The target is a nuclear transport factor 2 family protein from Variovorax.

Target sequence: MLPVHVVQRQFEAYNAHDLSAFLETYAENAELYRAPSTEPVASGKAAISELYATKVFAVKSHRAELLSRMVCGTKVVDHERVFGLRERPFEVVAVYHMANGLIERVWIFPEE

Starting nanobody, numbered sequentially along the chain: QVQLVETGGGLVQAGGSLRLSCAASGSIDIIRATGWFRQAPGKEREFVATIIGISDGTYYADSVKGRFTISRDNGKNMVYLQMHSLKPEDTAIYYCAAATVITVDRIRLYKYWGQGTQVTVSS

Computed backbone of the complex, before any changes:
């Protein structure tokens, strides 16, 4: 499966409020980073599940809008607008790295 | 930063029970996961159990699942490991550890460690 198709499945699962389908796109060894930190926010698929279940999927109004996407080899870069998680919508850049057909790394760059 | 002190180790007969306690002090608001690891003589330190700070989700090594329970008392900054049905193979130094990132069994991410408490299970 192409990297862009994996990231698209994760995006669709996010908006469908389907945590199980969301997690199926992640490698067991996946890590999530938030810039500028060089330490992960969550390391391992179970840790990513804990983070998203608690901070995102628990919020019934959460959704994301894809504003633009770039594909470069094993990298997919999504510029998104996110709703429901804060008082006002906010934007992020998410960089996804694929390995073995799954998301292995995510770097989140907040707009500020 | 964060300091961790284990208590509750000791000698127990096979089939017995012990409860280990881990007291955390210092900048404890940065802790995202607290876990127990153990090291038997001549072996590598191995994962036992972790409790996740944001959810109280609990995770266990296969070798202890169903016999050990990790829990937390936030009012006392304590994490516990309740051990039941102890076996000679559980004999080890047990370490409390804390990570500032969400993780389960990735030992390299646990930056803060207690001094350890000895658990000895006799046949």

The structures are models, and any verdict that a mutation strengthens, weakens or maintains binding comes from calculation rather than measurement.

The first design carries D56G in the binder's CDR2, and the result is a large predicted loss. D56 has no persistent contact with the target, yet with glycine in its place the nanobody cannot be positioned reliably. The contacts do not explain this. Glycine allows more backbone freedom, so one possibility is that it loosens the loop carrying the binder's I54 and S55.

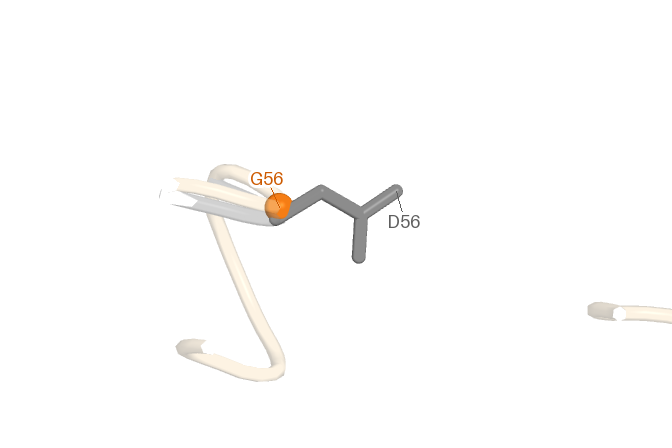
D56G, with no target residue near enough to draw; close-ups show the old side chain in gray, the new one in orange and target residues in blue. Each close-up shows one of several predicted models, with close polar atoms joined by dashes; only those that persist from model to model count as bonds in the text.

I54L in CDR2 together with L109I in CDR3 ranks lower than the parent sequence. The binder's I54 rests against target L51 and T54, whereas leucine only grazes L51. At binder position 109, the contact moves from target P40 to S43. Elsewhere in the binder, T103 gains a hydrogen bond to the backbone of target S43, and V104 meets target A46 while Y59 leaves it. Both swaps only change side-chain branching, which suggests that shape matters here, though their effects cannot be separated.

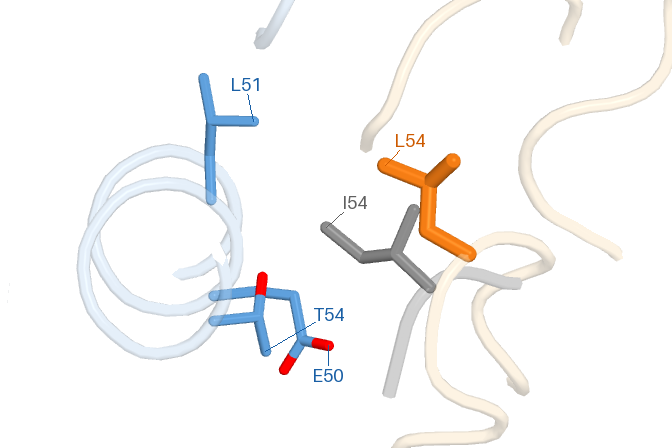
I54L beside target E50, L51 and T54.

With T103E in CDR3, predicted binding is much weaker. The binder's threonine lies at the edge of contact with target S43 and A47, and the glutamate variant has no dependable binding mode. A longer, negatively charged side chain may be hard to accommodate beside these small residues, on a face that also carries acidic groups.

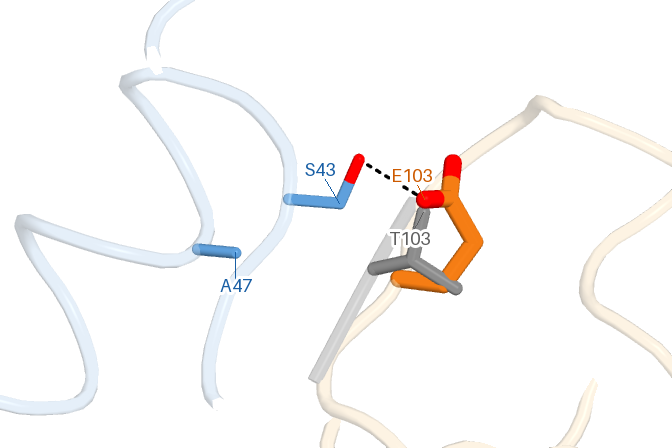
T103E with target S43 and A47.

The CDR3 pair I102D and K111T is computed to be strongly unfavorable. In the parent sequence, the binder's I102 forms backbone-to-backbone hydrogen bonds with target V41 and S43 and sets its side chain against target A42, A47 and L51. Binder K111 only brushes target E39. The variant yields no trustworthy complex. Placing a carboxylate in a nonpolar patch is the likelier cause, although the threonine may contribute.

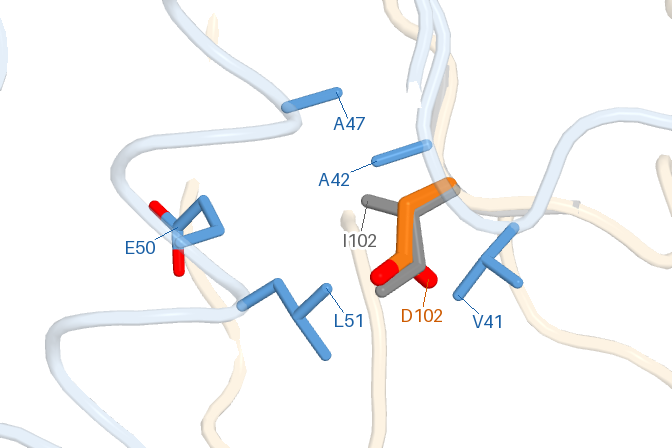
I102D, with the variant laid onto the earlier design's pose, among target V41, A42, A47, E50 and L51.

I54V and S55W, neighbors in CDR2, are together predicted to destabilize the complex greatly. Valine shortens the side chain that meets target L51 and T54, and tryptophan replaces the small hydroxyl group that hydrogen bonds to target E50 with a bulky ring system. The placement of the nanobody becomes uncertain, and either mutation could be responsible.

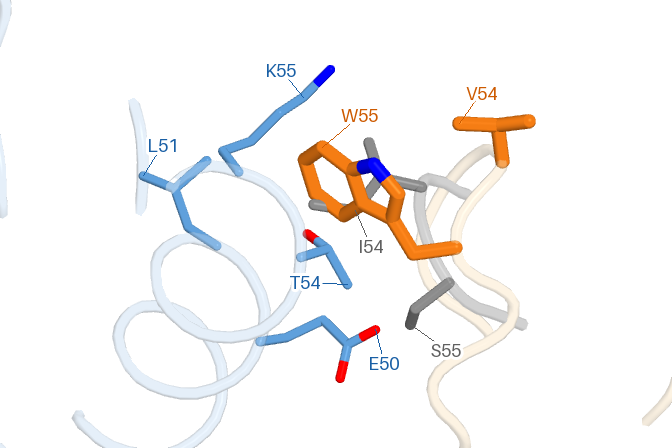
S55W and I54V near target E50, L51, T54 and K55.

A design combining I102V and R106Q in CDR3 ranks far lower. Valine trims the side chain lying against target A42, A47 and L51. Glutamine removes the charge of the binder's R106, which hydrogen bonds to the backbone of target E28 and leans on target S43. No convincing docked arrangement emerges, so it is unclear which of these interactions suffers.

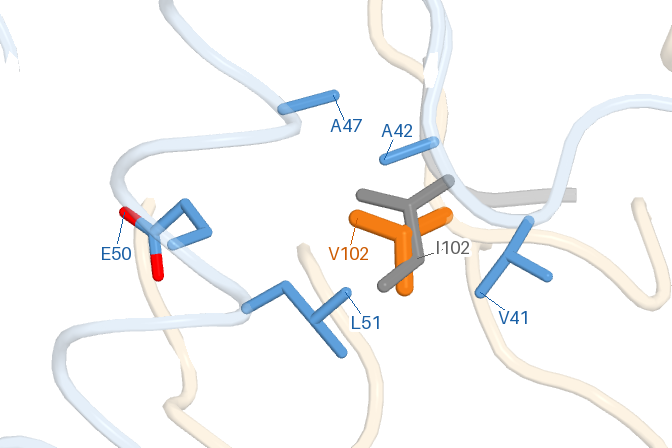
I102V among target V41, A42, A47, E50 and L51.

G57Y in CDR2 brings a large predicted loss. The binder's glycine makes only glancing contact with target E50, and with tyrosine the model does not settle on a binding mode. The ring may crowd the interface, or the loop may need a backbone conformation that glycine adopts more easily.

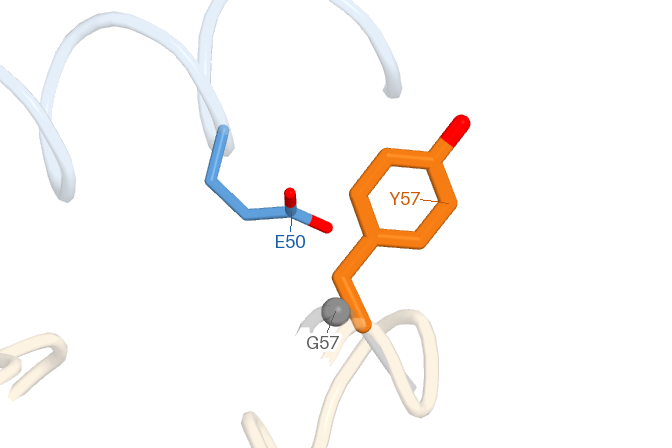
G57Y next to target E50.

For S55G, predicted binding is weaker. The binder's serine hydrogen bonds to target E50, while glycine merely skims target E50 and T54. A hydroxyl is a good donor for a carboxylate, so its removal plausibly accounts for the drop, perhaps along with added loop flexibility. The starting nanobody is still the parent sequence.

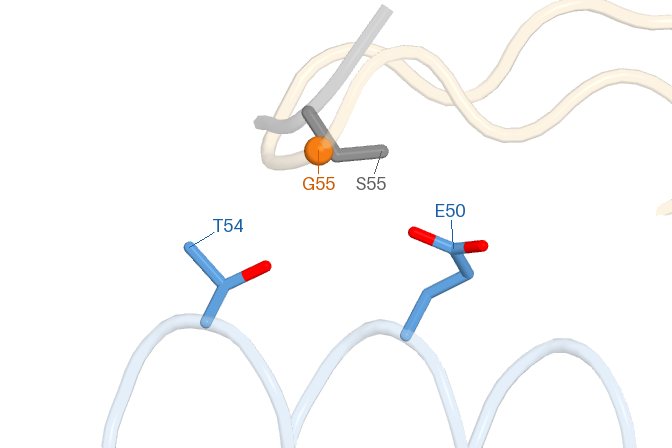
S55G with target E50 and T54.

I52F in CDR2 combined with R106K in CDR3 gives a predicted gain. The binder's I52 lies against target E50, and phenylalanine extends that contact to target A46, on the same side of the helix. K106 gives up the arginine's hydrogen bond to the backbone of target E28 and only just reaches target S43. Around target E50, binder S55 adds a backbone hydrogen bond and I102 adds a side-chain contact, while Y59 loses both its hydrogen bond and its packing there. Better coverage of the helix by the ring is an attractive explanation, but neither mutation is tested alone. Both are carried forward in the new parent sequence.

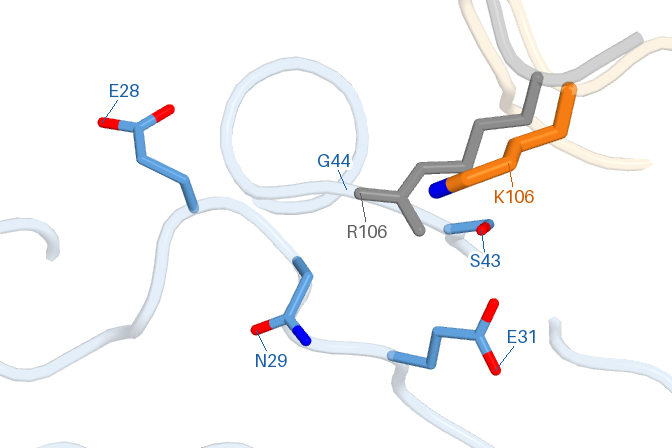
R106K near target E28, N29, E31, S43 and G44.

I102V on its own is computed to be highly unfavorable. Valine keeps the backbone hydrogen bonds to target V41 and S43 and the contacts with target A42, A47 and E50, but it no longer reaches target L51. The binder's R108 also loses its salt bridge to target E31, and a new contact between binder V101 and target V41 does not compensate. Isoleucine's extra carbon appears to complete the nonpolar fit and may help seat the rest of CDR3.

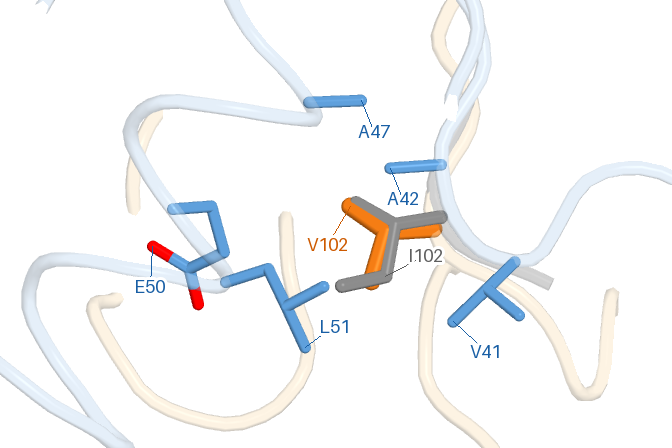
I102V with target V41, A42, A47, E50 and L51.

Pairing I102V with K106H ranks far below the parent sequence. The binder's I102 is the residue that spans the target's strand and helix, whereas K106 has only a marginal contact with target S43. The variant cannot be docked with any certainty. Valine alone already causes a large predicted loss, so little can be learned about histidine.

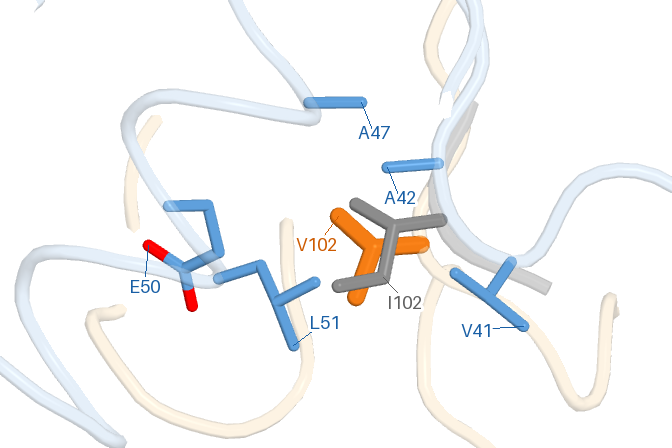
I102V, from the design that also carries K106H, among target V41, A42, A47, E50 and L51.

F52Y with Y59F, both in CDR2, makes predicted binding much weaker. In the parent sequence, the binder's F52 covers target A46 and E50, and Y59 also rests on A46. The mutations add a hydroxyl to one ring and remove it from the other, leaving the binding mode unresolved. The new hydroxyl may be poorly accommodated against the helix, or the old one may support the binder's own structure. The pair does not distinguish these possibilities.

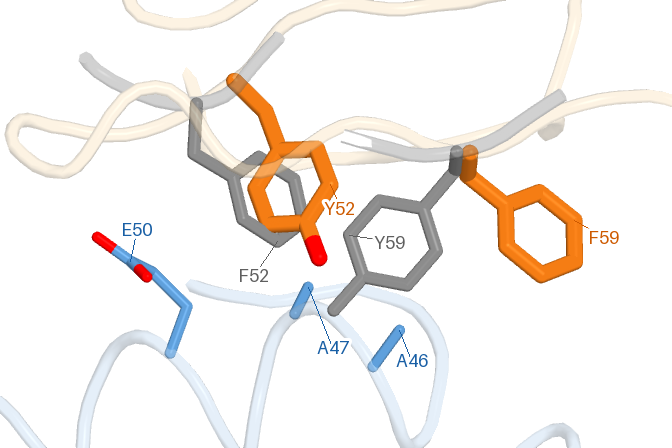
F52Y and Y59F beside target A46, A47 and E50.

The combination of F52I and I102V is predicted to destabilize the complex sharply. It restores the starting isoleucine at binder position 52, removing the ring that reaches target A46, and shortens the side chain that reaches target L51. No reliable placement is found. Because I102V is so costly by itself, this design does not measure the value of the phenylalanine.

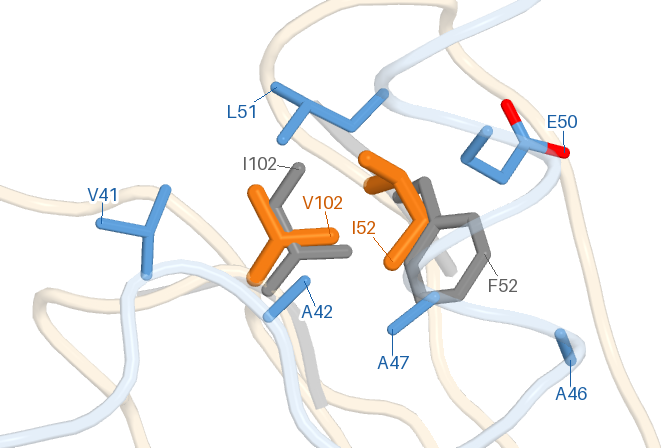
I102V and F52I with target V41, A42, A46, A47, E50 and L51.

G53V in CDR2 ranks higher than the parent sequence. Neither the glycine nor the valine keeps a lasting contact with the target, so the contacts offer no explanation. A beta-branched residue restricts the backbone and might hold the binder's neighboring F52, I54 and S55 in a suitable arrangement. V53 joins the parent sequence.

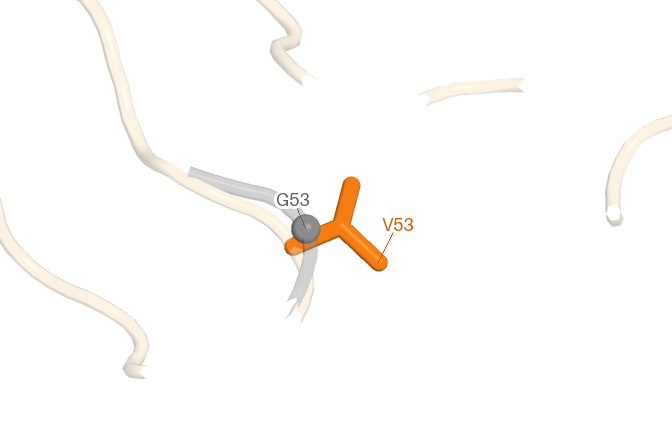
G53V, with no target residue close enough to be drawn.

S55L produces a large predicted loss. The binder's S55 now hydrogen bonds to target E50 through both its backbone and its side chain. Leucine retains the backbone bond and lies against target E50 and T54, but has no hydroxyl to offer. Nonpolar contact seems a poor substitute here, possibly because it shields the carboxylate from water without giving it a partner.

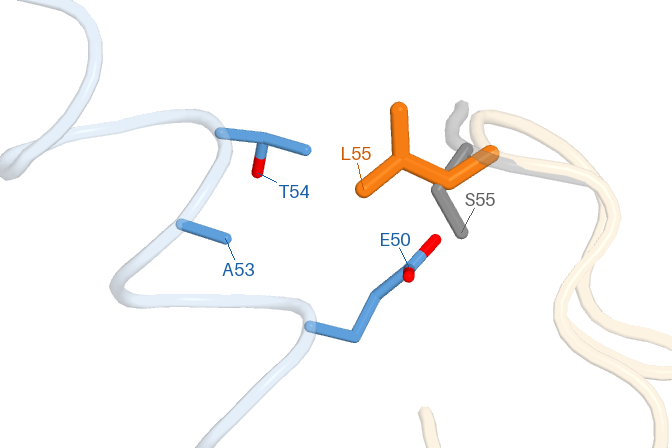
S55L near target E50, A53 and T54.

S55R is computed to be unfavorable. Arginine keeps the backbone hydrogen bond, forms a salt bridge with target E50, and lies along target E50, A53 and T54. These added contacts would not by themselves suggest a loss. Ordering a long, flexible side chain may cost more than the ion pair returns. Taken with the glycine and leucine designs, this suggests that the position suits a compact hydrogen-bond donor.

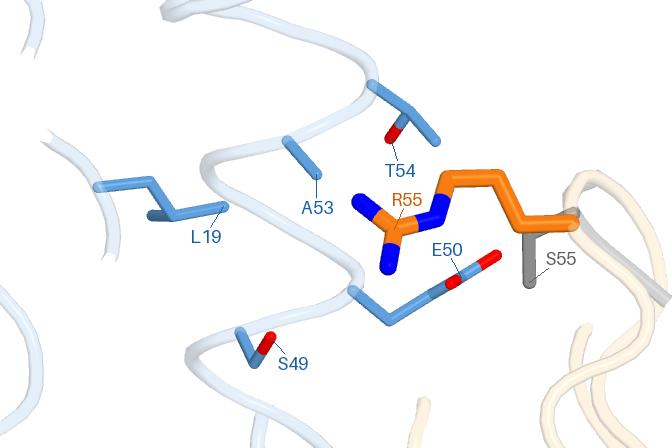
S55R with target L19, S49, E50, A53 and T54.

With L109I alone, predicted binding is far weaker. Isoleucine rests on target P40 just as leucine does, and the differences appear elsewhere. The binder's I102 loses contact with target A42, and a salt bridge that binder K111 makes to target E39 in the current parent sequence disappears. Branching closer to the backbone may shift CDR3 enough to disturb these other interactions.

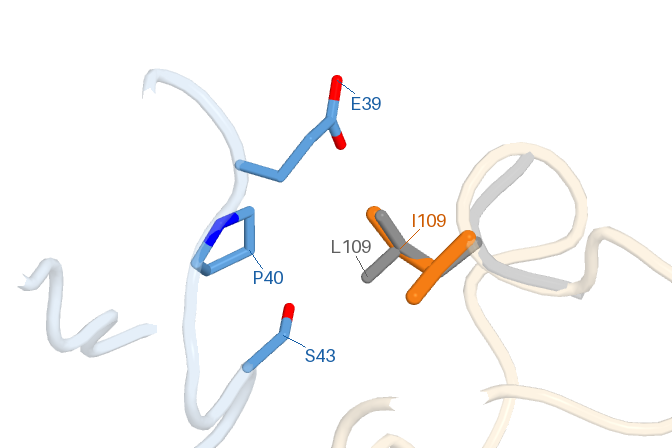
L109I beside target E39, P40 and S43.

V101A in CDR3 is predicted to stabilize the complex. The binder's valine sits against target P40, while alanine only lightly touches target P40 and V41. Reduced contact does not directly explain a gain. The smaller side chain may ease crowding beside binder I102, whose backbone pairs with the target's strand. A101 is kept in the parent sequence.

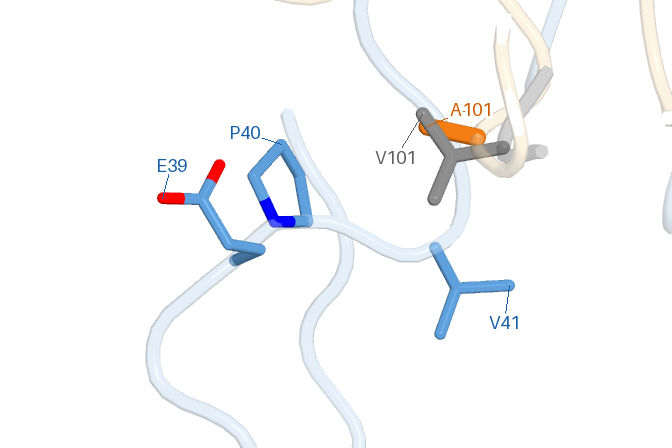
V101A with target E39, P40 and V41.

T103Q ranks lower than the parent sequence. The binder's threonine makes slight contact with target S43 and A47. Glutamine settles against S43, as does binder K106, yet the closer contact brings no benefit. Since glutamate here also gives a predicted loss, charge is unlikely to be the whole problem, and the short, branched threonine may suit the loop better than either longer residue.

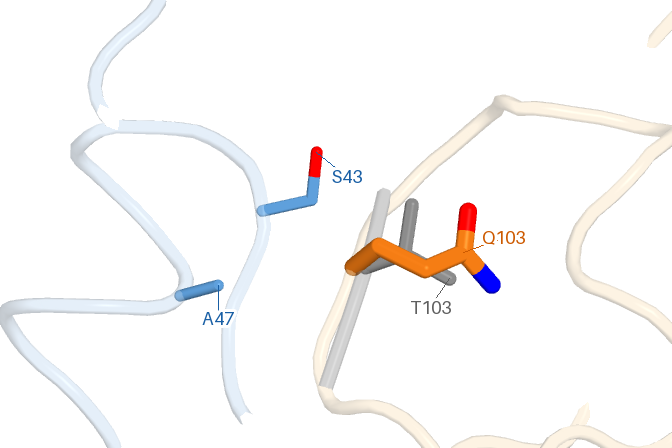
T103Q near target S43 and A47.

The best design overall carries I52F, G53V, V101A and R106K. It ranks far higher than the starting nanobody, and its interface is predicted with confidence.

Final sequence: QVQLVETGGGLVQAGGSLRLSCAASGSIDIIRATGWFRQAPGKEREFVATIFVISDGTYYADSVKGRFTISRDNGKNMVYLQMHSLKPEDTAIYYCAAATAITVDKIRLYKYWGQGTQVTVSS

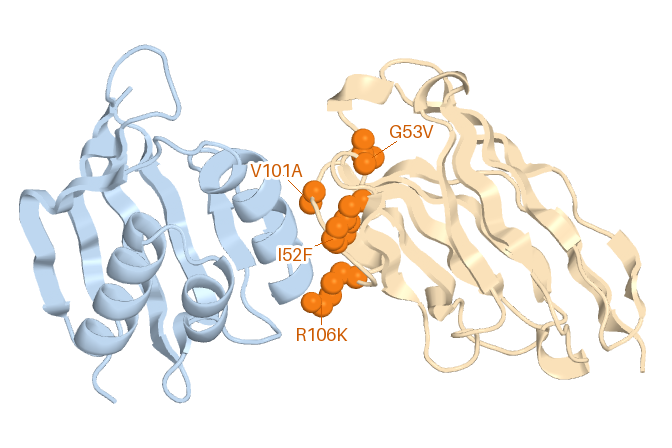
The whole final complex, with the target in pale blue, the binder in pale orange and the side chains that differ from the start as orange spheres.

The predictions favor a binder that pairs CDR3 with the target's strand and covers the adjacent helix with CDR2. Binder position 102 is central, with backbone hydrogen bonds to target V41 and S43 and an isoleucine that fits against target A42, A47, E50 and L51. Binder position 55 is best served by serine, which engages target E50 through both backbone and hydroxyl. In the best design, F52 covers target A46 and E50, Y59 rests on target A46, and I54 meets target T54. The binder's L109 lies on target P40, and R108 forms a salt bridge with target E31. F52 and K106 are favored as a pair, with their separate contributions unknown.

Around these contacts, the predictions favor alanine at binder position 101, threonine at 103 and valine at 53, with D56 and G57 left in place. They argue against shortening I102, exchanging L109 for isoleucine, putting glutamate or glutamine at 103, and replacing S55 with glycine, leucine or arginine. On this target, precise side-chain shape and loop geometry appear to matter more for predicted binding than simply adding contacts.